The binder covered a largely helical, acid-rich surface of the FAD assembly factor SdhE from a Gammaproteobacteria bacterium, along with neighbouring loops. It was an antibody Fv, numbered here sequentially along each chain. All structures and binding effects were model predictions, and experiments might show otherwise.

Target: MSEPTYSVEKLRWRCRRGMLELDVLFQHYLSEHYPADDSADQQRFCDLLDEQDPVLQRWLLQGVEHPDPDFRPLISRIRSAY

Starting design: VH: QVQLQESGPGLVAPSQSLSITCTVSGFSLTIQRVNWVRQPPGKGLEWLGMIEPDGSTSYNSALKSRLSISKDNSKSQVFLKMNSLHTDDTARYYCARSTLSGKWYWGQGTTLTVSS VL: DIVLTQSPASLSASVGETVTITCRASGNVNNKLAWYQQKQGKSPQLLVYYASYLLDGVPSRFSGSGSGTQYSLKINSLQPDDFGSYYCQHYDNTPFTFGGGTKLEIK

Predicted starting complex, target first:
């Protein structure tokens, strides 16, 4: 497992997007799932945080299916906050 | 933010070996993958290989016998070695952080000339 | 290994025209296809990822489309700044590969 330049605290800052619905989903995922996820899903989560909010809204809030099937279980876990 | 910078010898004789270093910042080599890509003058882009966070590697099938990629996580450095150089290995060599989404972040590249 | 076949290899067009560049994959790349622009002497610059997602900051006159083995990059209303080389690239499974490139020359 990694000793990244990203601490969980740095990830918490990146999860604060200024949009309430995204903030709730990301904070919940970071606290409830991220520490127990394998390194591949942790990498996928970091990749999601690099996306623009309109793209994230489509996948997480508006029902648009993520184009990569490998991301879909992660998307489901993030959405499970509601 | 994410930065990658390649450094290498510039000029190398045929039959010798190449060593190029990619120094990275703004991300961790323990989380993100790094690729090597080259481009001969006036030609297209050719993927050379990749090193994963866990240190595992994948290589271009045609070049695999001559390539070695390694890293030092603590120095934030990735290394490309290529043996038995030919003049057609003359190219610009790039390192790039790949994301799974396909948003690659590229260094500026460094030029290698393999002289006659 | 997946072979990406770009066409055309070169193209001349006038400012204001619309052009389309195609990329055919020898096997399904599952929409894990990117398009790059490269200006002379510069690193490749990402335009499109996941076949159709436009990178932030890229002008909306660029668009990507396709699925399976057939992909396209469309450039509406060409500007002088659009000349250069264009490459498709897949990142589904290793080895990753690039298309052979398309050189776009503005008249």
């Amino acid at each position: 497992m990694s000793e990244p330049t990203y601490s969980v605290e740095k990830l918490r800052w990146r999860c604060r997007r200024g949009m309430l619905e995204l903030d709730v989903l990301f904070q919940h995922y970071l606290s409830e799932h991220y520490p127990a996820d394998d390194s591949a899903d942790q990498q996928r989560f970091c990749d999601l945080l690099d996306e623009q909010d309109p793209v994230l809204q489509r996948w997480l809030l508006q029902g648009v299916e993520h184009p990569d099937p490998d991301f879909r279980p992660l998307i489901s876990r993030i959405r499970s906050a509601y | 933010q994410v930065q990658l910078q390649e450094s290498g010898p510039g000029l190398v004789a045929p039959s010798q070996s190449l060593s190029i270093t990619c120094t990275v910042s703004g991300f961790s080599l323990t989380i993100q993958r790094v690729n090597w890509v080259r481009q001969p003058p006036g030609k297209g882009l050719e993927w050379l290989g990749m090193i994963e966070p866990d240190g595992s590697t994948s290589y271009n099938s045609a070049l695999k016998s001559r390539l070695s990629i390694s890293k030092d996580n603590s120095k934030s450095q990735v290394f490309l070695k290529m043996n038995s150089l030919h003049t057609d290995d003359t190219a610009r060599y790039y390192c790039a952080r790949s994301t799974l989404s396909g948003k690659w972040y590229w260094g500026q590249g460094t030029t290698l000339t393999v002289s006659s | 290994d997946i072979v990406l076949t770009q066409s055309p290899a070169s193209l001349s067009a006038s400012v204001g025209e619309t052009v389309t560049i195609t990329c055919r994959a020898s096997g399904n790349v599952n929409n894990k296809l990117a398009w790059y622009q490269q200006k002379q002497g510069k690193s490749p610059q990402l335009l499109v990822y996941y076949a159709s997602y436009l990178l932030d900051g890229v002008p909306s006159r660029f668009s990507g489309s396709g699925s399976g083995t057939q992909y396209s990059l469309k450039i509406n209303s060409l500007q002088p700044d659009d000349f250069g080389s264009y490459y498709c690239q897949h990142y589904d499974n290793t080895p990753f590969t690039f298309g052979g490139g398309t050189k776009l020359e503005i008249k």

At the start, CDR-H3 lay against target Q43, R44, D47, D50, E51 and F71. The light chain covered target E51, Q52, V55, W59 and the H66–D68 loop. Each design was compared with the baseline, the best sequence up to that point.

## Design 1

Heavy-chain R33Q + L100F + light-chain K32S ranked lower and gave no reliable pose. Heavy-chain L100 had rested against target Q43, R44 and F71, and light-chain K32 had formed a salt bridge with target D68, while heavy-chain R33 only grazed target Q43. Added bulk or the loss of positive charge could have been responsible.

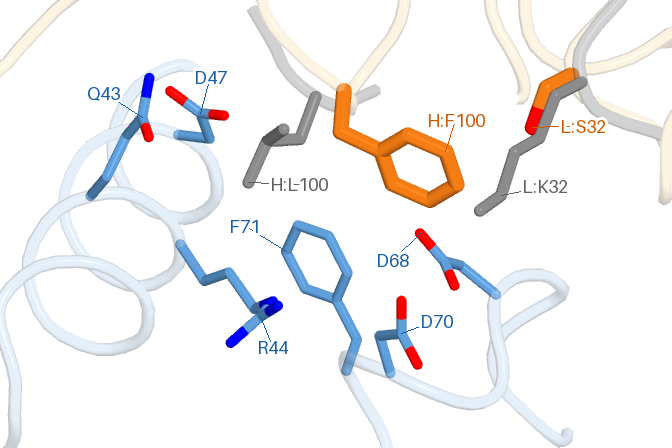
Heavy-chain L100F + light-chain K32S overlaid on the baseline pose near target Q43, R44, D68 and F71, with old side chains gray, new ones orange and target residues blue. Dashes in these pictures mark polar contacts in a single prediction; a bond that most other predictions lack is treated as absent in the text.

## Design 2

Heavy-chain S28Y + R97G was predicted to be severely damaging, and its placement was uncertain. Heavy-chain S28 had made no lasting contact, whereas R97 in CDR-H3 had paired with target D50. Losing that salt bridge was a plausible cause, although the tyrosine was not tested separately.

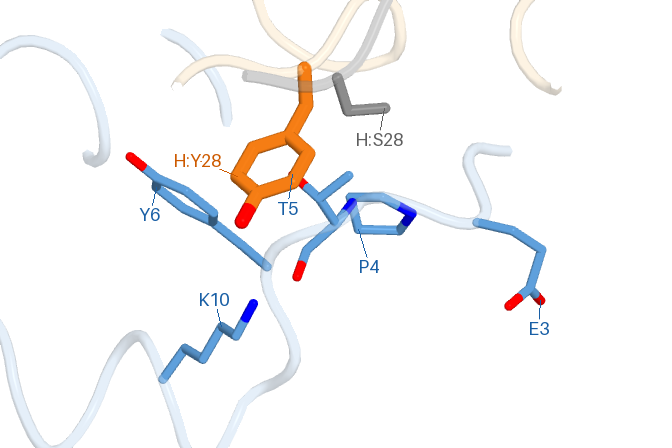
Heavy-chain S28Y overlaid on the baseline pose near target T5, Y6 and K10.

## Design 3

Heavy-chain T99N was expected to give a stronger binder and became the baseline. Both side chains packed against target D47. Elsewhere, heavy-chain S28 reached target Y6, while packing was lost between light-chain K32 and target D68 and between light-chain Y50 and target W59. An amide can donate hydrogen bonds to acids, but these contacts did not clearly explain the gain.

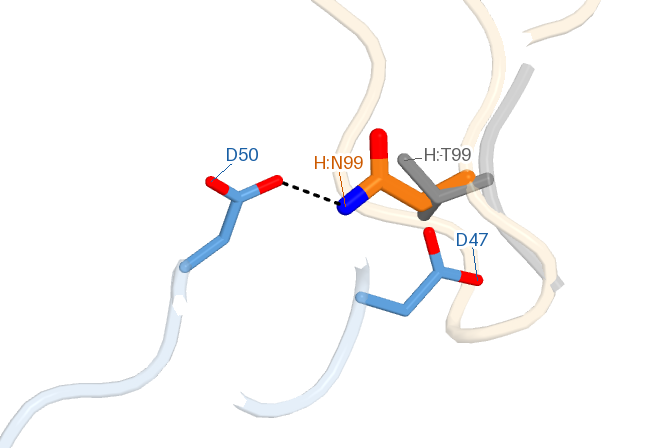
Heavy-chain T99N beside target D47 and D50.

## Design 4

Heavy-chain N99S was inferior by the score. Serine added a hydrogen bond to target D47, but the pose shifted. Despite new contacts elsewhere, heavy-chain K103 lost its bond to the target D50 backbone, and light-chain K32 its salt bridge to target D68. The longer asparagine may have seated the loop better.

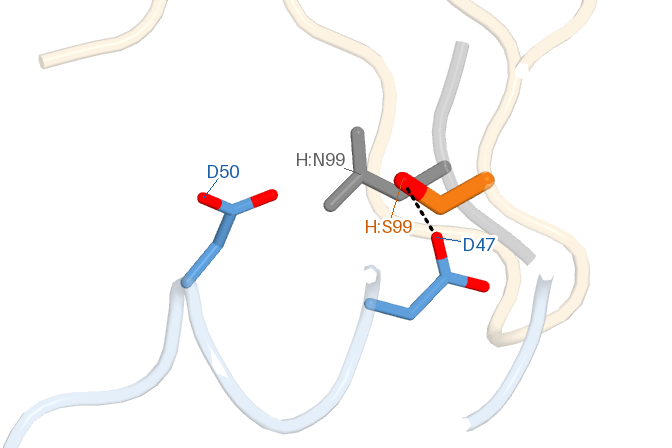
Heavy-chain N99S beside target D47 and D50.

## Design 5

Heavy-chain L100S + K103F ranked far lower, with no dependable model of the complex. Serine removed most of the leucine's surface for packing on target Q43, R44, D47 and F71. Phenylalanine could not reproduce the lysine's bonds to target E51 and the D50 backbone. Either loss might have unseated CDR-H3.

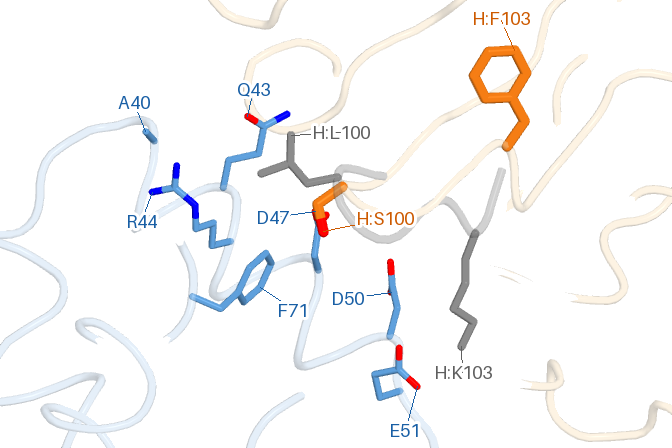
Heavy-chain L100S + K103F overlaid on the baseline pose near target R44, D47, E51 and F71.

## Design 6

Heavy-chain F27Y + K103H + light-chain Y50F was predicted to be tolerated, leaving the baseline unchanged. Heavy-chain H103 hydrogen-bonded to target E51 in place of the salt bridge, suggesting that a polar donor could serve there. Light-chain F50 kept the packing on target H66, P67 and D68, and heavy-chain Y27 made no stable contact.

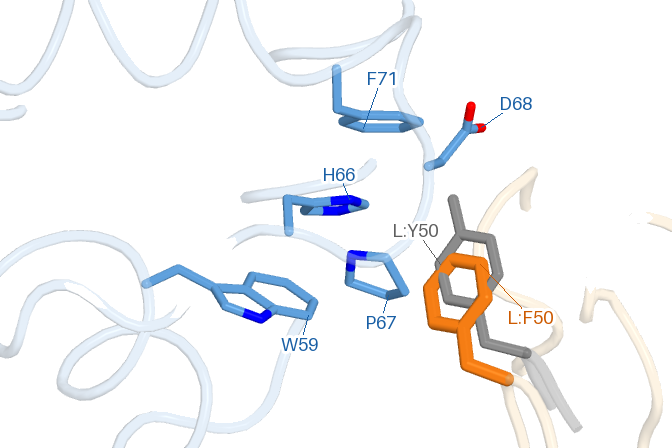
Light-chain Y50F beside target H66, P67 and D68.

## Design 7

Light-chain D56E ranked about level and was not kept. Both acids at this CDR-L2 position lay against target Q52, so the extra length apparently mattered little.

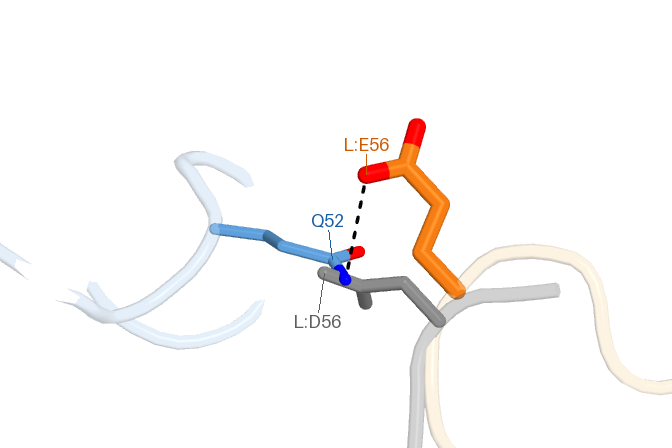
Light-chain D56E beside target Q52.

## Design 8

Heavy-chain R97H was expected to be a much weaker binder, and no pose could be trusted. Histidine is shorter than arginine and mostly neutral, so it probably could not sustain the salt bridge to target D50. This single mutation supported the reading of design 2.

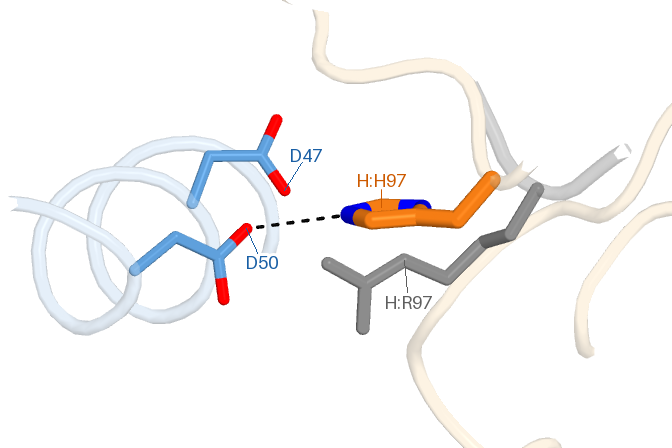
Heavy-chain R97H beside target D47 and D50.

## Design 9

Heavy-chain Y105H + light-chain Y49R ranked lower. The light-chain framework arginine formed a salt bridge with target E51, replacing the tyrosine's hydrogen bond and packing. However, light-chain Y53 lost its packing on target V55 and its bond to W59, and heavy-chain residue 105 lost its marginal contact with target D50. The new charge pair apparently did not offset these losses.

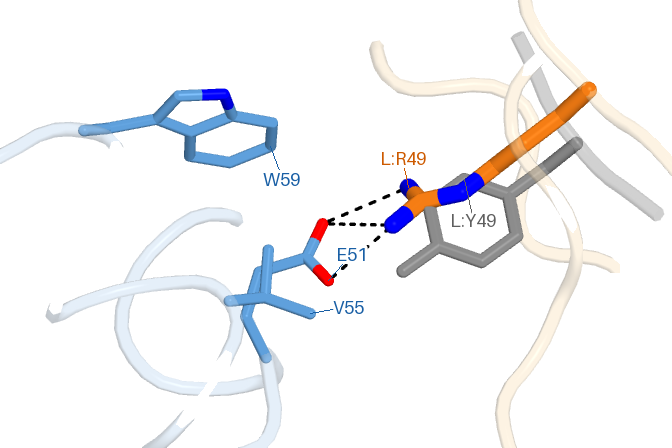
Light-chain Y49R beside target E51, V55 and W59.

## Design 10

Heavy-chain G26A + K103R + light-chain L55F was superior by the score, and all were carried forward. Heavy-chain R103 retained the lysine's bonds to target D50 and E51 and added packing on E51, as suits a broad guanidinium group. Heavy-chain A26 gained a backbone hydrogen bond to target Y6, while light-chain residue 55 still made no persistent contact. The individual contributions remained unresolved.

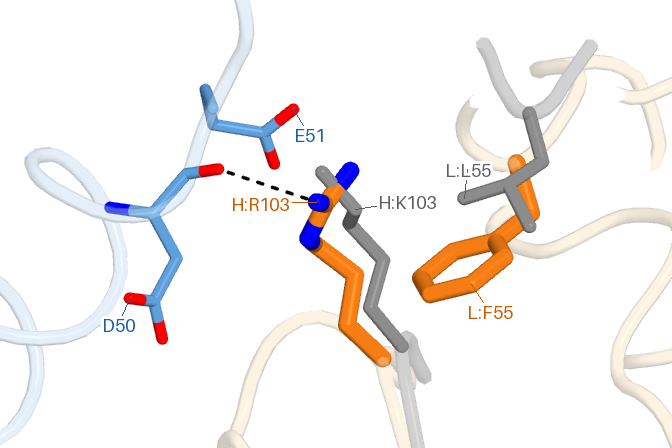
Heavy-chain K103R + light-chain L55F with target D50 and E51.

## Design 11

Heavy-chain Y105D was predicted to be strongly damaging. The tyrosine had only brushed target D50, and aspartate made no regular contact, so direct contacts explained little. Repulsion from the acidic surface, or poorer support for CDR-H3, was possible.

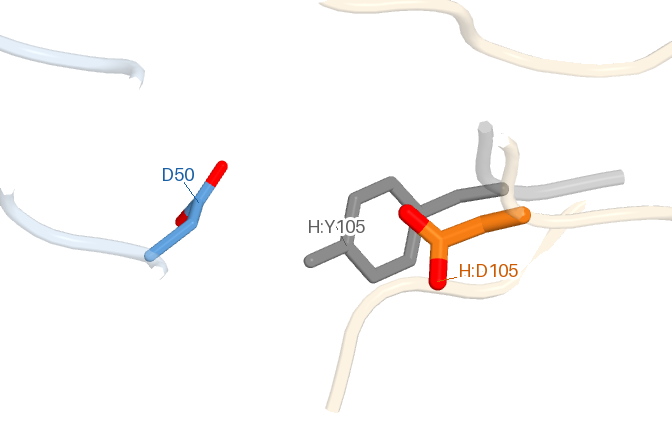
Heavy-chain Y105D near target D50.

## Design 12

Heavy-chain S101F + light-chain Y50F ranked higher and became the baseline. Heavy-chain S101 had scarcely reached the target, but phenylalanine packed against target W59, H66, P67, D68 and F71. Light-chain F50 stayed on target P67 and D68, giving up H66 and a hydrogen bond to D68. Filling this partly aromatic patch was a likely benefit, although neither mutation was tested alone.

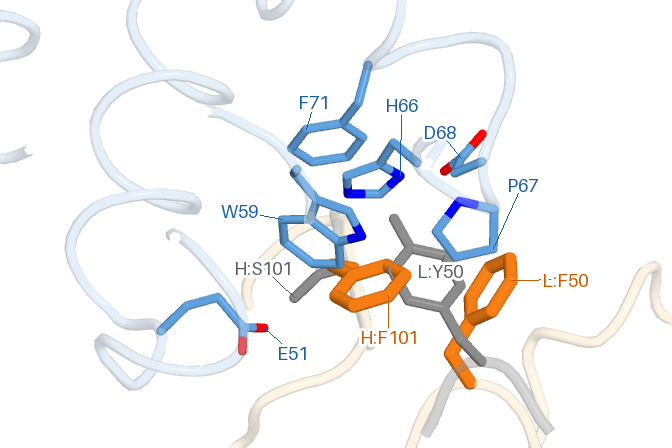
Heavy-chain S101F + light-chain Y50F beside target W59, H66, P67, D68 and F71.

## Design 13

Heavy-chain I31V + light-chain Y49V was expected to be a weaker binder. Heavy-chain V31 still met target C46 but no longer Q42, and light-chain V49 could not hydrogen-bond to target E51. Heavy-chain R103 also lost hold of target D50. The smaller side chains may have loosened both regions.

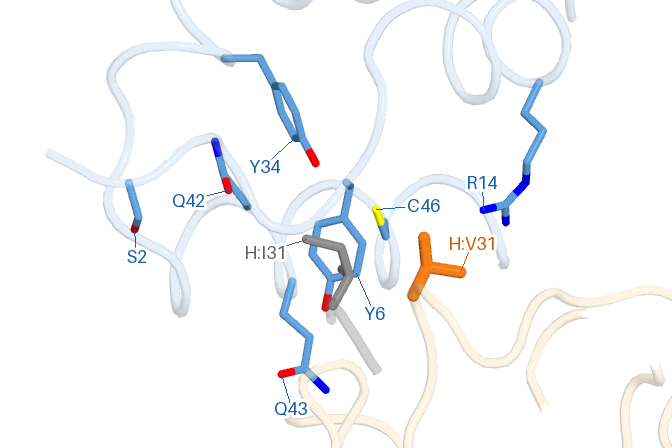
Heavy-chain I31V beside target Q42, Q43 and C46.

## Design 14

Heavy-chain R103F was far inferior by the score and yielded no credible pose. Arginine had bonded to target E51 and the D50 backbone and packed against both residues. A nonpolar ring probably left these oxygens without partners, consistent with design 5.

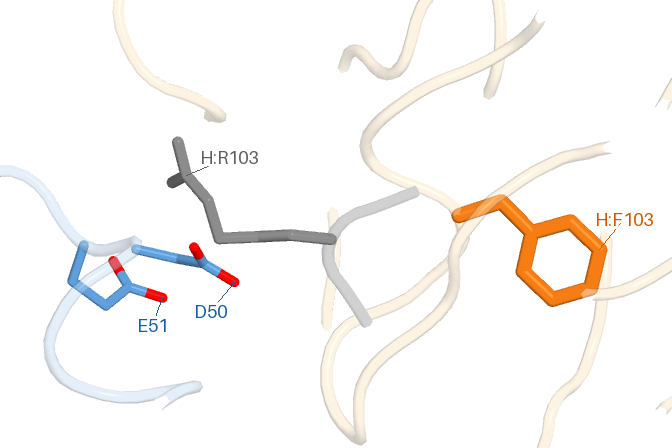
Heavy-chain R103F overlaid on the baseline pose near target D50 and E51.

## Design 15

Heavy-chain I31Q was predicted to be tolerated but was not adopted. Glutamine in CDR-H1 kept the packing on target C46 and traded the contact with target Q42 for a hydrogen bond to Y34, seemingly an even exchange.

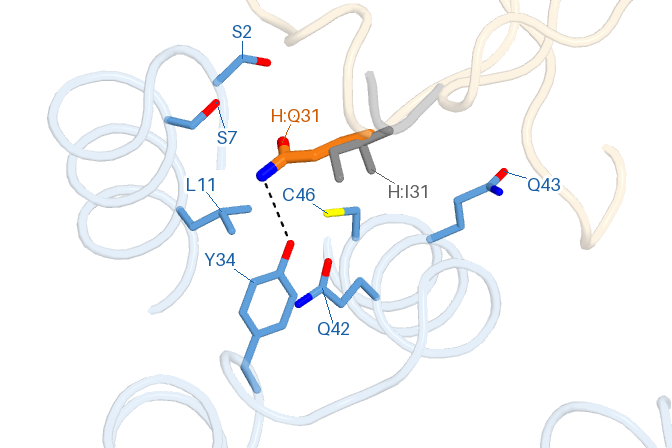
Heavy-chain I31Q beside target Y34, Q42 and C46.

## Design 16

Heavy-chain F101W + R103Y ranked much lower, and the complex could not be modelled reliably. Tryptophan may have crowded the patch around target W59 and F71 that phenylalanine had filled. Tyrosine could not form the salt bridge to target E51, and given design 14, that mutation alone might have sufficed.

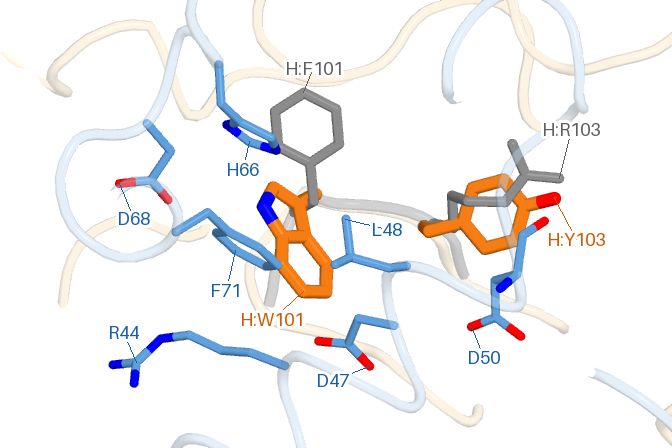
Heavy-chain F101W + R103Y overlaid on the baseline pose near target D50, H66, D68 and F71.

## Design 17

Heavy-chain I31E + light-chain K32M was predicted to be highly damaging, leaving the pose undetermined. Heavy-chain I31 had packed on target Q42 and C46, while light-chain K32 lay at the fringe of target D68 and D70. Both mutations made the binder more negative, which may have disfavored this acidic surface.

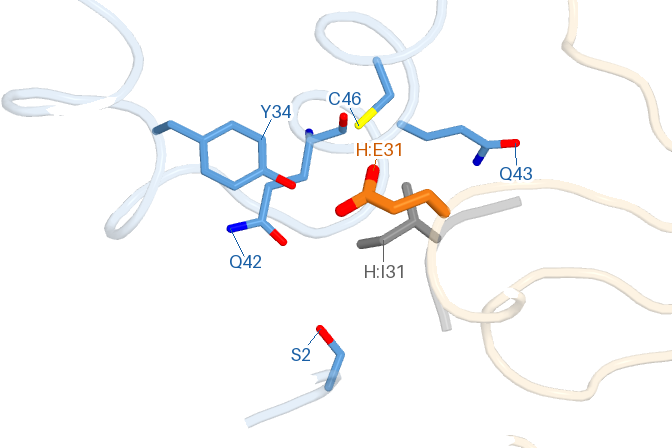
Heavy-chain I31E overlaid on the baseline pose near target Y34, Q42 and C46.

## Final design and target preferences

Design 12 was the best overall and ranked far above the start, with a confidently predicted interface. It carried heavy-chain G26A + T99N + S101F + K103R and light-chain Y50F + L55F.

Final design: VH: QVQLQESGPGLVAPSQSLSITCTVSAFSLTIQRVNWVRQPPGKGLEWLGMIEPDGSTSYNSALKSRLSISKDNSKSQVFLKMNSLHTDDTARYYCARSNLFGRWYWGQGTTLTVSS VL: DIVLTQSPASLSASVGETVTITCRASGNVNNKLAWYQQKQGKSPQLLVYFASYLFDGVPSRFSGSGSGTQYSLKINSLQPDDFGSYYCQHYDNTPFTFGGGTKLEIK

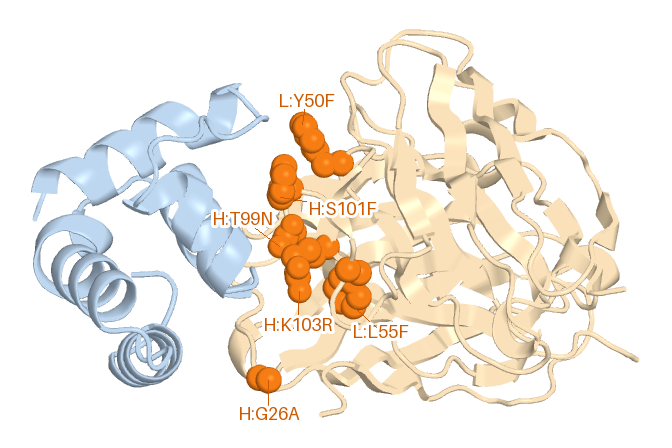
The final complex, with the target pale blue, the binder pale orange and side chains differing from the start as orange spheres.

The predictions favored a CDR-H3 that answered the target's acids with positive charges and hydrogen-bond donors. On the heavy chain, this meant R97 against target D50, N99 against target D47 and D50, and R103 against target E51 and the D50 backbone. Lysine or histidine also served at position 103 in earlier designs. Hydrophobic packing came from heavy-chain L100 on target Q43 and F71, and F101 on the patch around target W59, P67 and F71. Heavy-chain position 31 accepted isoleucine or glutamine against target C46.

On the light chain, the favored design used Y49 to hydrogen-bond with target E51, aromatic rings at 50 and 53 to cover target V55, W59, P67 and D68, and an acid at 56 beside target Q52.

The predictions argued against replacing heavy-chain R97, shortening N99 to serine, or placing phenylalanine at 103 or aspartate at 105. Combined mutations suggested, less firmly, avoiding other added negative charge, tyrosine at heavy-chain 103, and replacement of heavy-chain L100 or light-chain Y49.